# Substitutions in a minibinder against a NUDIX domain-containing protein

The target is a NUDIX domain-containing protein, and the binder is a 67-residue minibinder that meets it with two helices and nearby loops.

Target sequence: MPGPTVPEGYDKYAHEPFAVTADLAVLTIRDGVLHVLLVERGQEPYQGHWALPGGFVQPDESAETAARRELAEETGLSDVSELHLEQLRTYSEPDRDPRMRVVTVAFTALLPHPPEPHGGSDAAQACWVPYDKAGPLAFDHDRILADAHDRVGAKLEYSSLATAFCPPEFTLGELQHVYEVVWGTALDRPNFRRKVLATPGFVEPVPGAARLTGGRGKPAALYRPGTATTLHPPLLRPTPEGRPA

Starting binder sequence: MITYHDLTPEQKVEFDKGLDEFYEELEREGLDPQGKSYDGKTPLTNDEFDALFAEAVLEILDELEKQ

The predicted pose of the binder on its target:
Amino acid sequence: MPGPTVPEGYDKYAHEPFAVTADLAVLTIRDGVLHVLLVERGQEPYQGHWALPGGFVQPDESAETAARRELAEETGLSDVSELHLEQLRTYSEPDRDPRMRVVTVAFTALLPHPPEPHGGSDAAQACWVPYDKAGPLAFDHDRILADAHDRVGAKLEYSSLATAFCPPEFTLGELQHVYEVVWGTALDRPNFRRKVLATPGFVEPVPGAARLTGGRGKPAALYRPGTATTLHPPLLRPTPEGRPA
Amino acid sequence: MITYHDLTPEQKVEFDKGLDEFYEELEREGLDPQGKSYDGKTPLTNDEFDALFAEAVLEILDELEKQ
């Protein structure tokens, strides 16, 4: 059976069409600091401002396909087909784009060890920017980025993703640092370790392996990721009322 | 070898008490397990703390196994 039919005389402009874009909030840790991938806008509106990578969804592709295509085109990241992108939210405020009525489907990812953007200095189009220095962004992209940051923080509560930012064998201090960087807050050192050890399958000690410290005392014990991908119980973010991390 | 998850609920309570005692002993010895040193205690680096923590965990687990 061929696909569905459209009534003869259907007026596709009876309802004003919207343009759709796909935008990406891609985060990583570089040199112990949370970074976001940004591009500098080359044209109005917001010429010269930083913006999230993205662009218009074309008629022959899905929003996710557009997100992957725009990531590759604007940044030169060559291996985007296997990248796990999470759809974050649709942003549809009427005035978010001064050019026309635009709805964006936003995607996010927190990536360990991403490659440098293509063209780096000679293209001057994309770079990793410290998260705390990322604003103000074009359009409503500050809100999108804030929502992405919260989503990634939540993902660290319920998944083992933090271990992917560590070396293959790591200390618990190295693991704690990942949480502190992403959540933007210091964690209670003893309590963090208690929670990590109490979480089934999260980390496993590496027998006989230790890292010599630059300080005094015995070498620090090393761990590796366990088999769990979901943390149960989760490692919840701290609250002002003392819920420990 | 043995992990926290191998413990009975009663043993988990005793394990947590053992860790609390470990932290209190560090402070009595003038060490700051948080590494901040605002009250004149000697700050431990993460690696120094993790080495002491790993020893404490093994000692507590060994004691619980003997019970």

The site is rich in positive charge. One target helix presents Arg189, Arg193 and Arg194 alongside the nonpolar Pro190, Leu197 and Ala198. Another contributes Gly173, while loops supply Asp188, Pro200 and Lys218.

All structures and binding changes here are computed predictions, not experimental observations. Each mutant is built on and compared with the current lead, initially the starting design.

## Q34N/L52E

Binder loop residue Gln34 hydrogen-bonds to target Asp188 and the Arg189 backbone, while Leu52, in helix 2, has no lasting target contact. According to the model, Q34N/L52E appears to boost binding, and the mutant becomes the current lead.

Asn34 preserves glutamine's contacts, and Glu52 forms salt bridges with target Arg216 and Lys218. Placing an acid beside this basic loop plausibly helps, though neither substitution is tested alone.

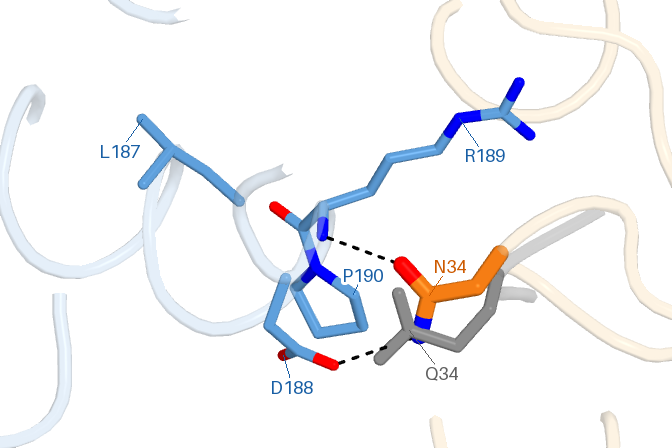
Q34N beside target Asp188 and Arg189, with the old side chain gray, the new one orange and target residues blue. The close-ups each come from a single predicted structure, whose polar contacts are dashed; only those that persist from model to model count as bonds in the text.

## H5L/P33S

Two loop substitutions are made to the binder: H5L/P33S. His5 hydrogen-bonds to the target's Leu197 backbone and lies against Ala198, Thr199 and Pro200. Pro33 touches target Pro190 and bonds through its backbone to Arg189. The predicted outcome for binding is a decline, so both are discarded.

Leu5 still touches Ala198 and Pro200, but both positions lose their hydrogen bonds, and Ser33 only grazes Pro190. Binder Lys36 also approaches the like-charged Arg189. Either substitution could be responsible.

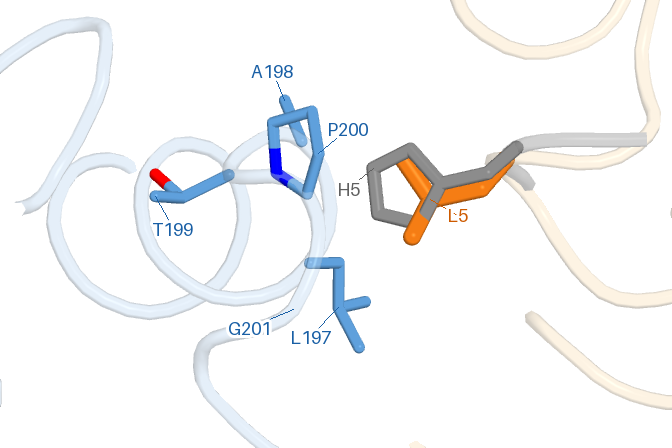
H5L beside target Leu197, Ala198 and Pro200.

## D50Q

Asp50, in binder helix 2, forms a salt bridge with target Arg193 and a hydrogen bond to the Gly173 backbone. Introduced into the current lead, D50Q produces a large loss in predicted binding, and Asp50 stays.

The mutant cannot be placed reliably on the target. Glutamine is longer and uncharged, which suggests that this spot needs a compact acid to link the arginine and the backbone.

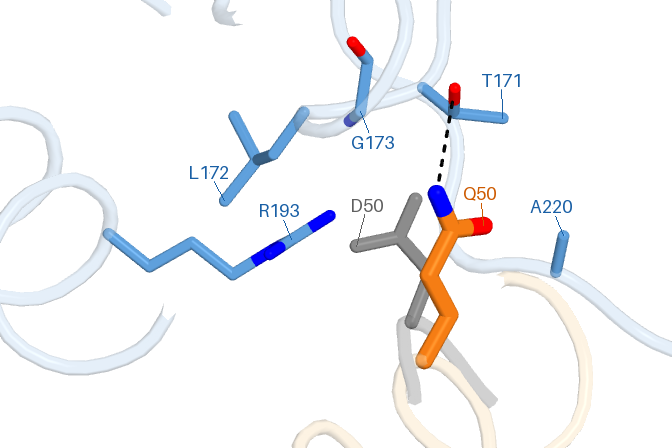
D50Q with target Thr171, Gly173 and Arg193.

## L31F/E48D

Binder loop residue Leu31 brushes target Arg216, and Glu48, in helix 2, rests against Gly215 and Arg216. In the calculation, L31F/E48D appears to be neutral, and the current lead stands.

Phe31 leans on Arg216, while the shorter Asp48 hydrogen-bonds to target Thr213. Binder Asn46 and Ala54 lose contacts, so gains and losses may balance.

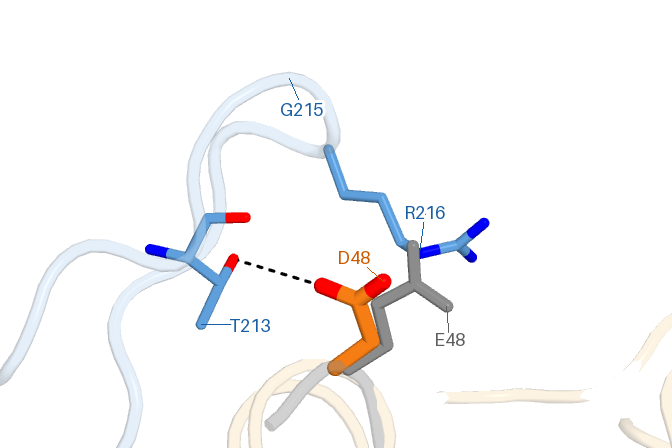
E48D near target Thr213, Gly215 and Arg216.

## L31F

A single change is made to the binder: L31F, at the loop position that skims target Arg216. The computed outcome is essentially no change in binding, and Leu31 remains.

This time Phe31 finds no persistent contact. The position probably lies too near the edge of the interface for a larger ring to matter.

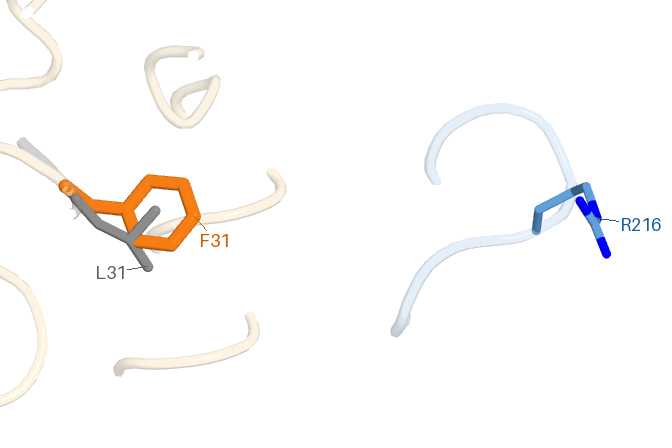
L31F near target Arg216.

## F15N/E48Q

Phe15, in binder helix 1, makes only glancing contact with target Leu197, while Glu48 lies against Gly215 and Arg216. Added to the current lead, F15N/E48Q produces a steep loss in modelled binding and is dropped.

No dependable complex emerges. Asparagine may remove hydrophobic packing that supports the binder's fold, and glutamine removes a negative charge near Arg216, but their effects cannot be separated.

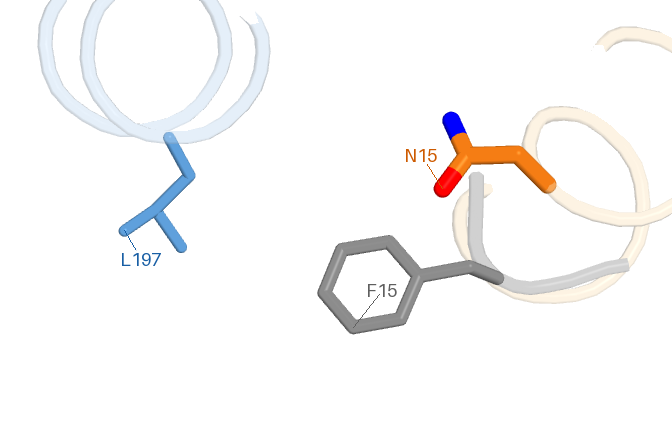
F15N near target Leu197, with the mutant overlaid on the current lead's pose.

## D16Y/E55A

Binder Asp16, in helix 1, forms a salt bridge with target Arg194, as Glu55, in helix 2, does with Lys218. By prediction, D16Y/E55A appears to compromise binding severely, so both acids stay.

The mutant's position on the target is uncertain. Removing charge partners from both helices is a possible cause, as is the bulk of tyrosine.

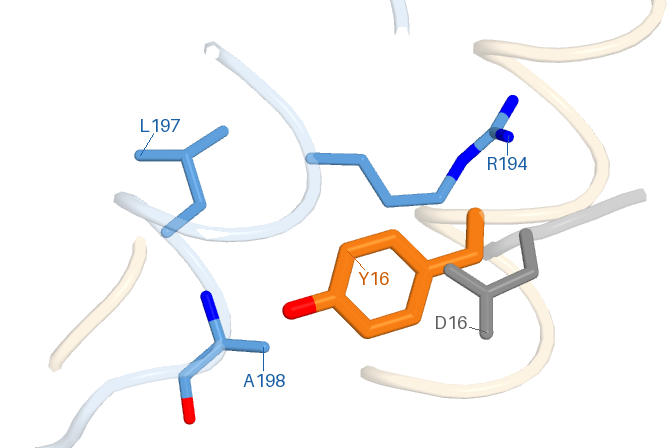
D16Y with target Arg194, Leu197 and Ala198.

## H5Q/F49Y

The binder next receives H5Q/F49Y. His5 bonds to the target's Leu197 backbone, and Phe49, in helix 2, nestles against Arg189, Pro190 and Arg193. The expected result is about the same binding, and the pair is not adopted.

Gln5 hydrogen-bonds to the backbones of Leu197 and Ala198. Tyr49 keeps the arginine contacts but loses Pro190, and binder Pro33 loses its hold on Arg189 and Pro190. The substitutions may each be neutral, or may offset each other.

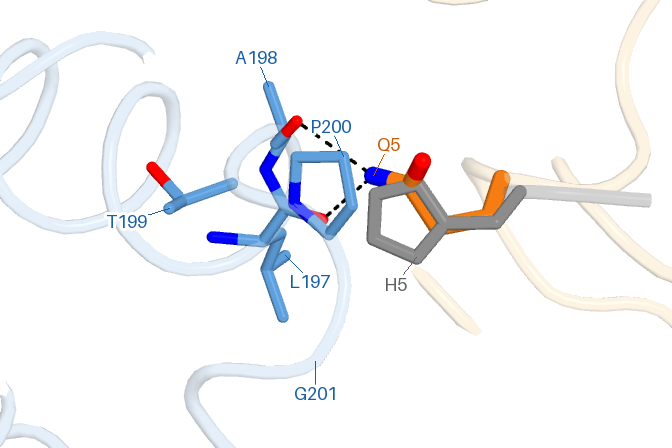
H5Q beside target Leu197, Ala198 and Pro200.

## D16E/P33A

Binder Asp16 pairs with target Arg194, and Pro33 meets Arg189 and Pro190. Placed in the current lead, D16E/P33A produces a large drop in predicted binding and is set aside.

There is no trustworthy bound structure to explain this. Glutamate keeps the charge but may reach too far, while alanine may loosen a loop that proline stiffens.

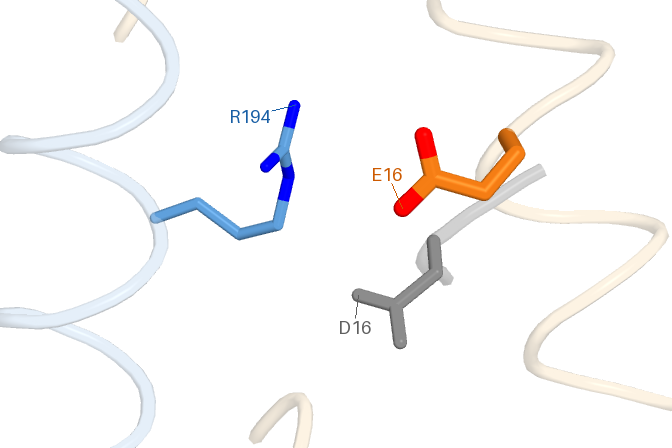
D16E beside target Arg194.

## A51Q

Ala51, in binder helix 2, sits against target Lys218. According to the model, A51Q appears to weaken binding, so alanine is retained.

Gln51 adds a hydrogen bond to the Lys218 backbone and touches target Ala220, but binder Glu52 no longer packs against Lys218. The larger side chain may crowd its neighbor, a reminder that new contacts can come at a cost.

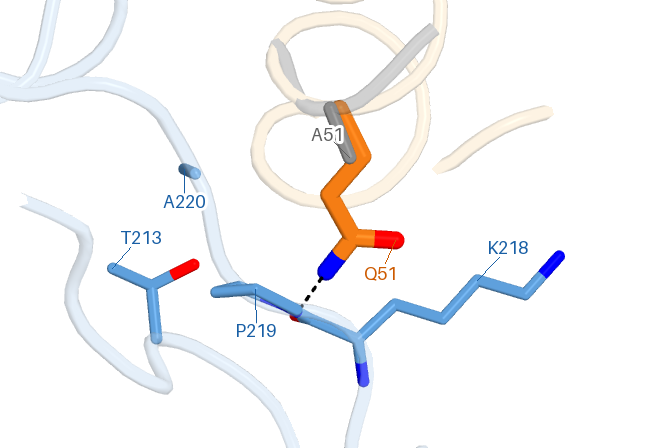
A51Q with target Lys218, Pro219 and Ala220.

## L19T/F53M

A change is made in each binder helix: L19T/F53M. Leu19 lies along target Arg194, and Phe53 fits against Leu172, Arg193 and Leu197. The computed outcome for binding is a sharp decline, and neither is kept.

The model settles on no convincing arrangement. Threonine is shorter and more polar than leucine, and methionine lacks a broad, rigid ring, so either could undermine the nonpolar packing.

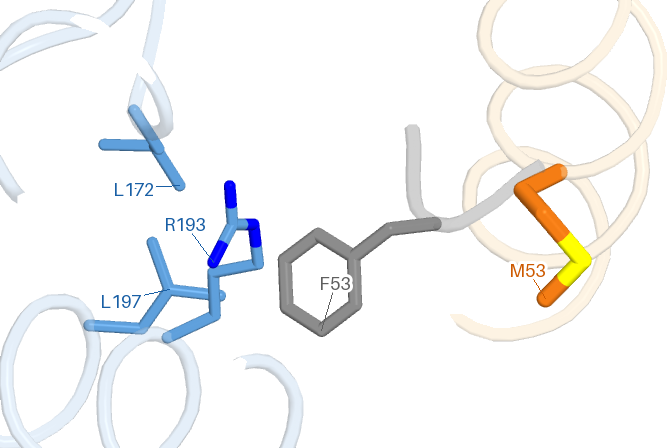
F53M among target Leu172, Arg193 and Leu197, with the mutant overlaid on the current lead's pose.

## H5Q

Binder His5 still bonds to the target's Leu197 backbone and touches Ala198 through Pro200. Introduced alone, H5Q produces a gain in predicted binding, and this mutant becomes the current lead.

Gln5 keeps the Pro200 contact and the backbone hydrogen bond that leucine could not make. It adds no contact, so the contacts do not explain the gain. The comparison does suggest that F49Y cancelled the benefit in the earlier pair.

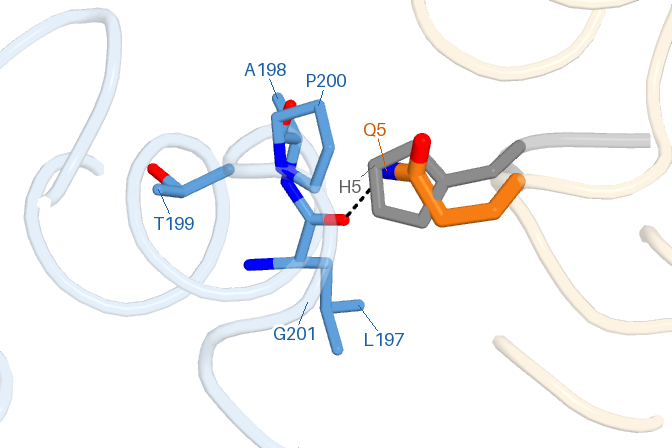
H5Q with target Leu197 through Gly201.

## N34D

Binder Asn34 hydrogen-bonds to target Asp188 and the Arg189 backbone. In the calculation, N34D appears to compromise binding, and Asn34 stays.

Asp34 keeps the backbone bond and touches target Pro190, but now holds a negative charge beside Asp188 without bonding to it. Because the shape hardly changes, repulsion is the likely cause. Even on a basic surface, the nearest charge matters.

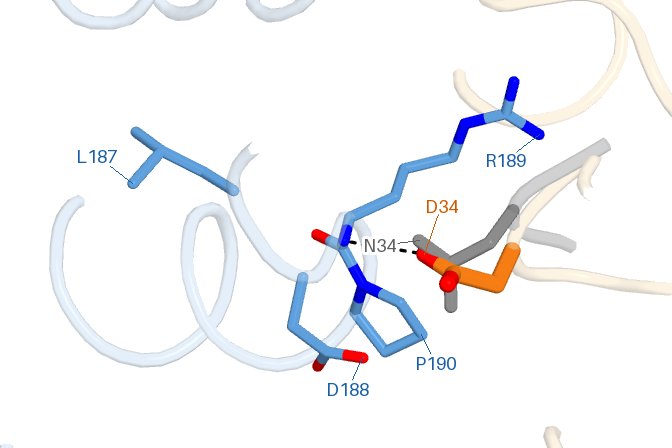
N34D beside target Asp188, Arg189 and Pro190.

## N46M

A change is made in binder helix 2: N46M. Asn46 hydrogen-bonds to target Arg193 and the Gly173 backbone, and touches Arg189. The predicted outcome for binding is an improvement, and Met46 joins the current lead.

Methionine gives up those hydrogen bonds and lies across target Gly173, Gln176 and Arg189. Binder Thr45 gains a backbone bond to Arg189 and Phe15 settles against Leu197, while Glu48 and Glu52 lose contacts with target Arg216. A long, flexible nonpolar chain probably fills this space better than a short amide.

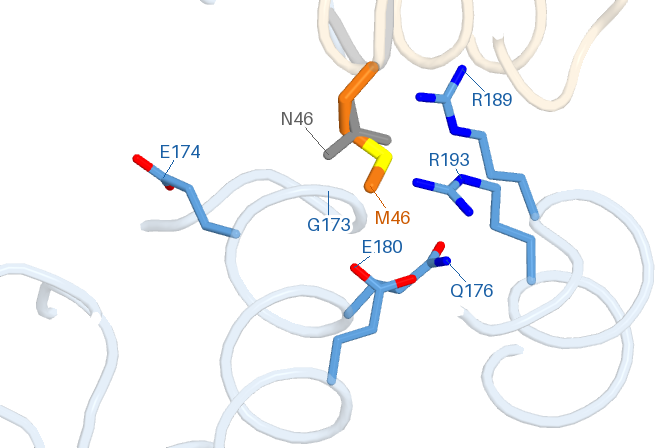
N46M among target Gly173, Gln176, Arg189 and Arg193.

## D16N

Binder Asp16 retains its salt bridge with target Arg194. Introduced into the current lead, D16N produces no net change in modelled binding and is not carried forward.

Asn16 hydrogen-bonds to Arg194 instead, so the charge seems dispensable here. The earlier losses with tyrosine and glutamate may reflect their size or the substitutions that accompanied them.

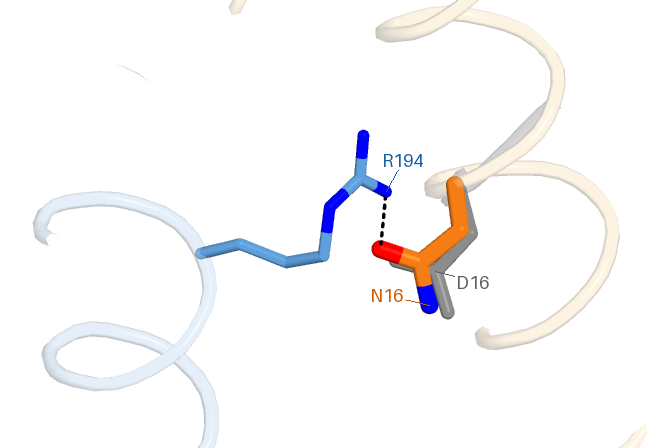
D16N beside target Arg194.

## The resulting design

The best design carries Q34N/L52E, H5Q and N46M, and is predicted to bind far better than the starting design, with a confidently modelled interface.

Final binder sequence: MITYQDLTPEQKVEFDKGLDEFYEELEREGLDPNGKSYDGKTPLTMDEFDAEFAEAVLEILDELEKQ

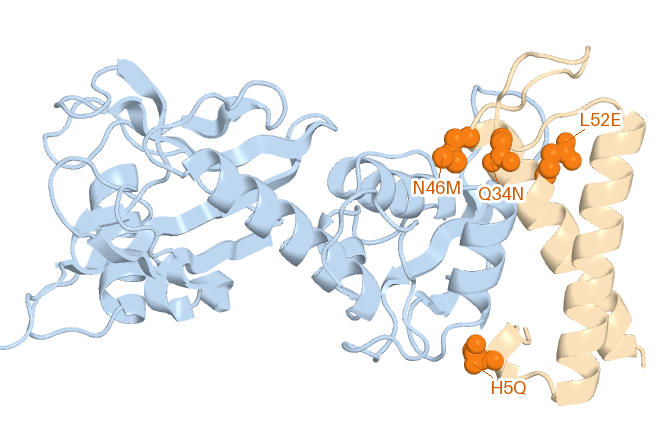
The whole final complex, with the target pale blue, the binder pale orange and side chains that differ from the start as orange spheres.

## What this target wants from a binder

The predictions favor acids facing the target's basic residues. The clearest case is binder Asp50, linking target Arg193 to Thr171 and the Gly173 backbone. Binder Glu52 and Glu55 pair with target Lys218, and Asp16 and Asp20 with Arg194, although a small neutral amide serves about as well at position 16.

They also favor nonpolar packing around those charges, notably methionine at binder position 46. Binder Phe49 and Phe53 cover the target helix from Arg189 to Leu197, supported by Phe15, Leu19 and Pro33, though these positions are tested only in paired substitutions. In the binder's loops, neutral amides are preferred: Gln5 for the target's Leu197 backbone and Asn34 for Asp188.

The predictions argue against an acid at binder position 34, glutamine at 50 and enlarging Ala51 to glutamine. With less certainty, they also discourage a nonpolar residue at 5, longer side chains at 16, and replacing Pro33 or the large hydrophobic residues that face the target helix.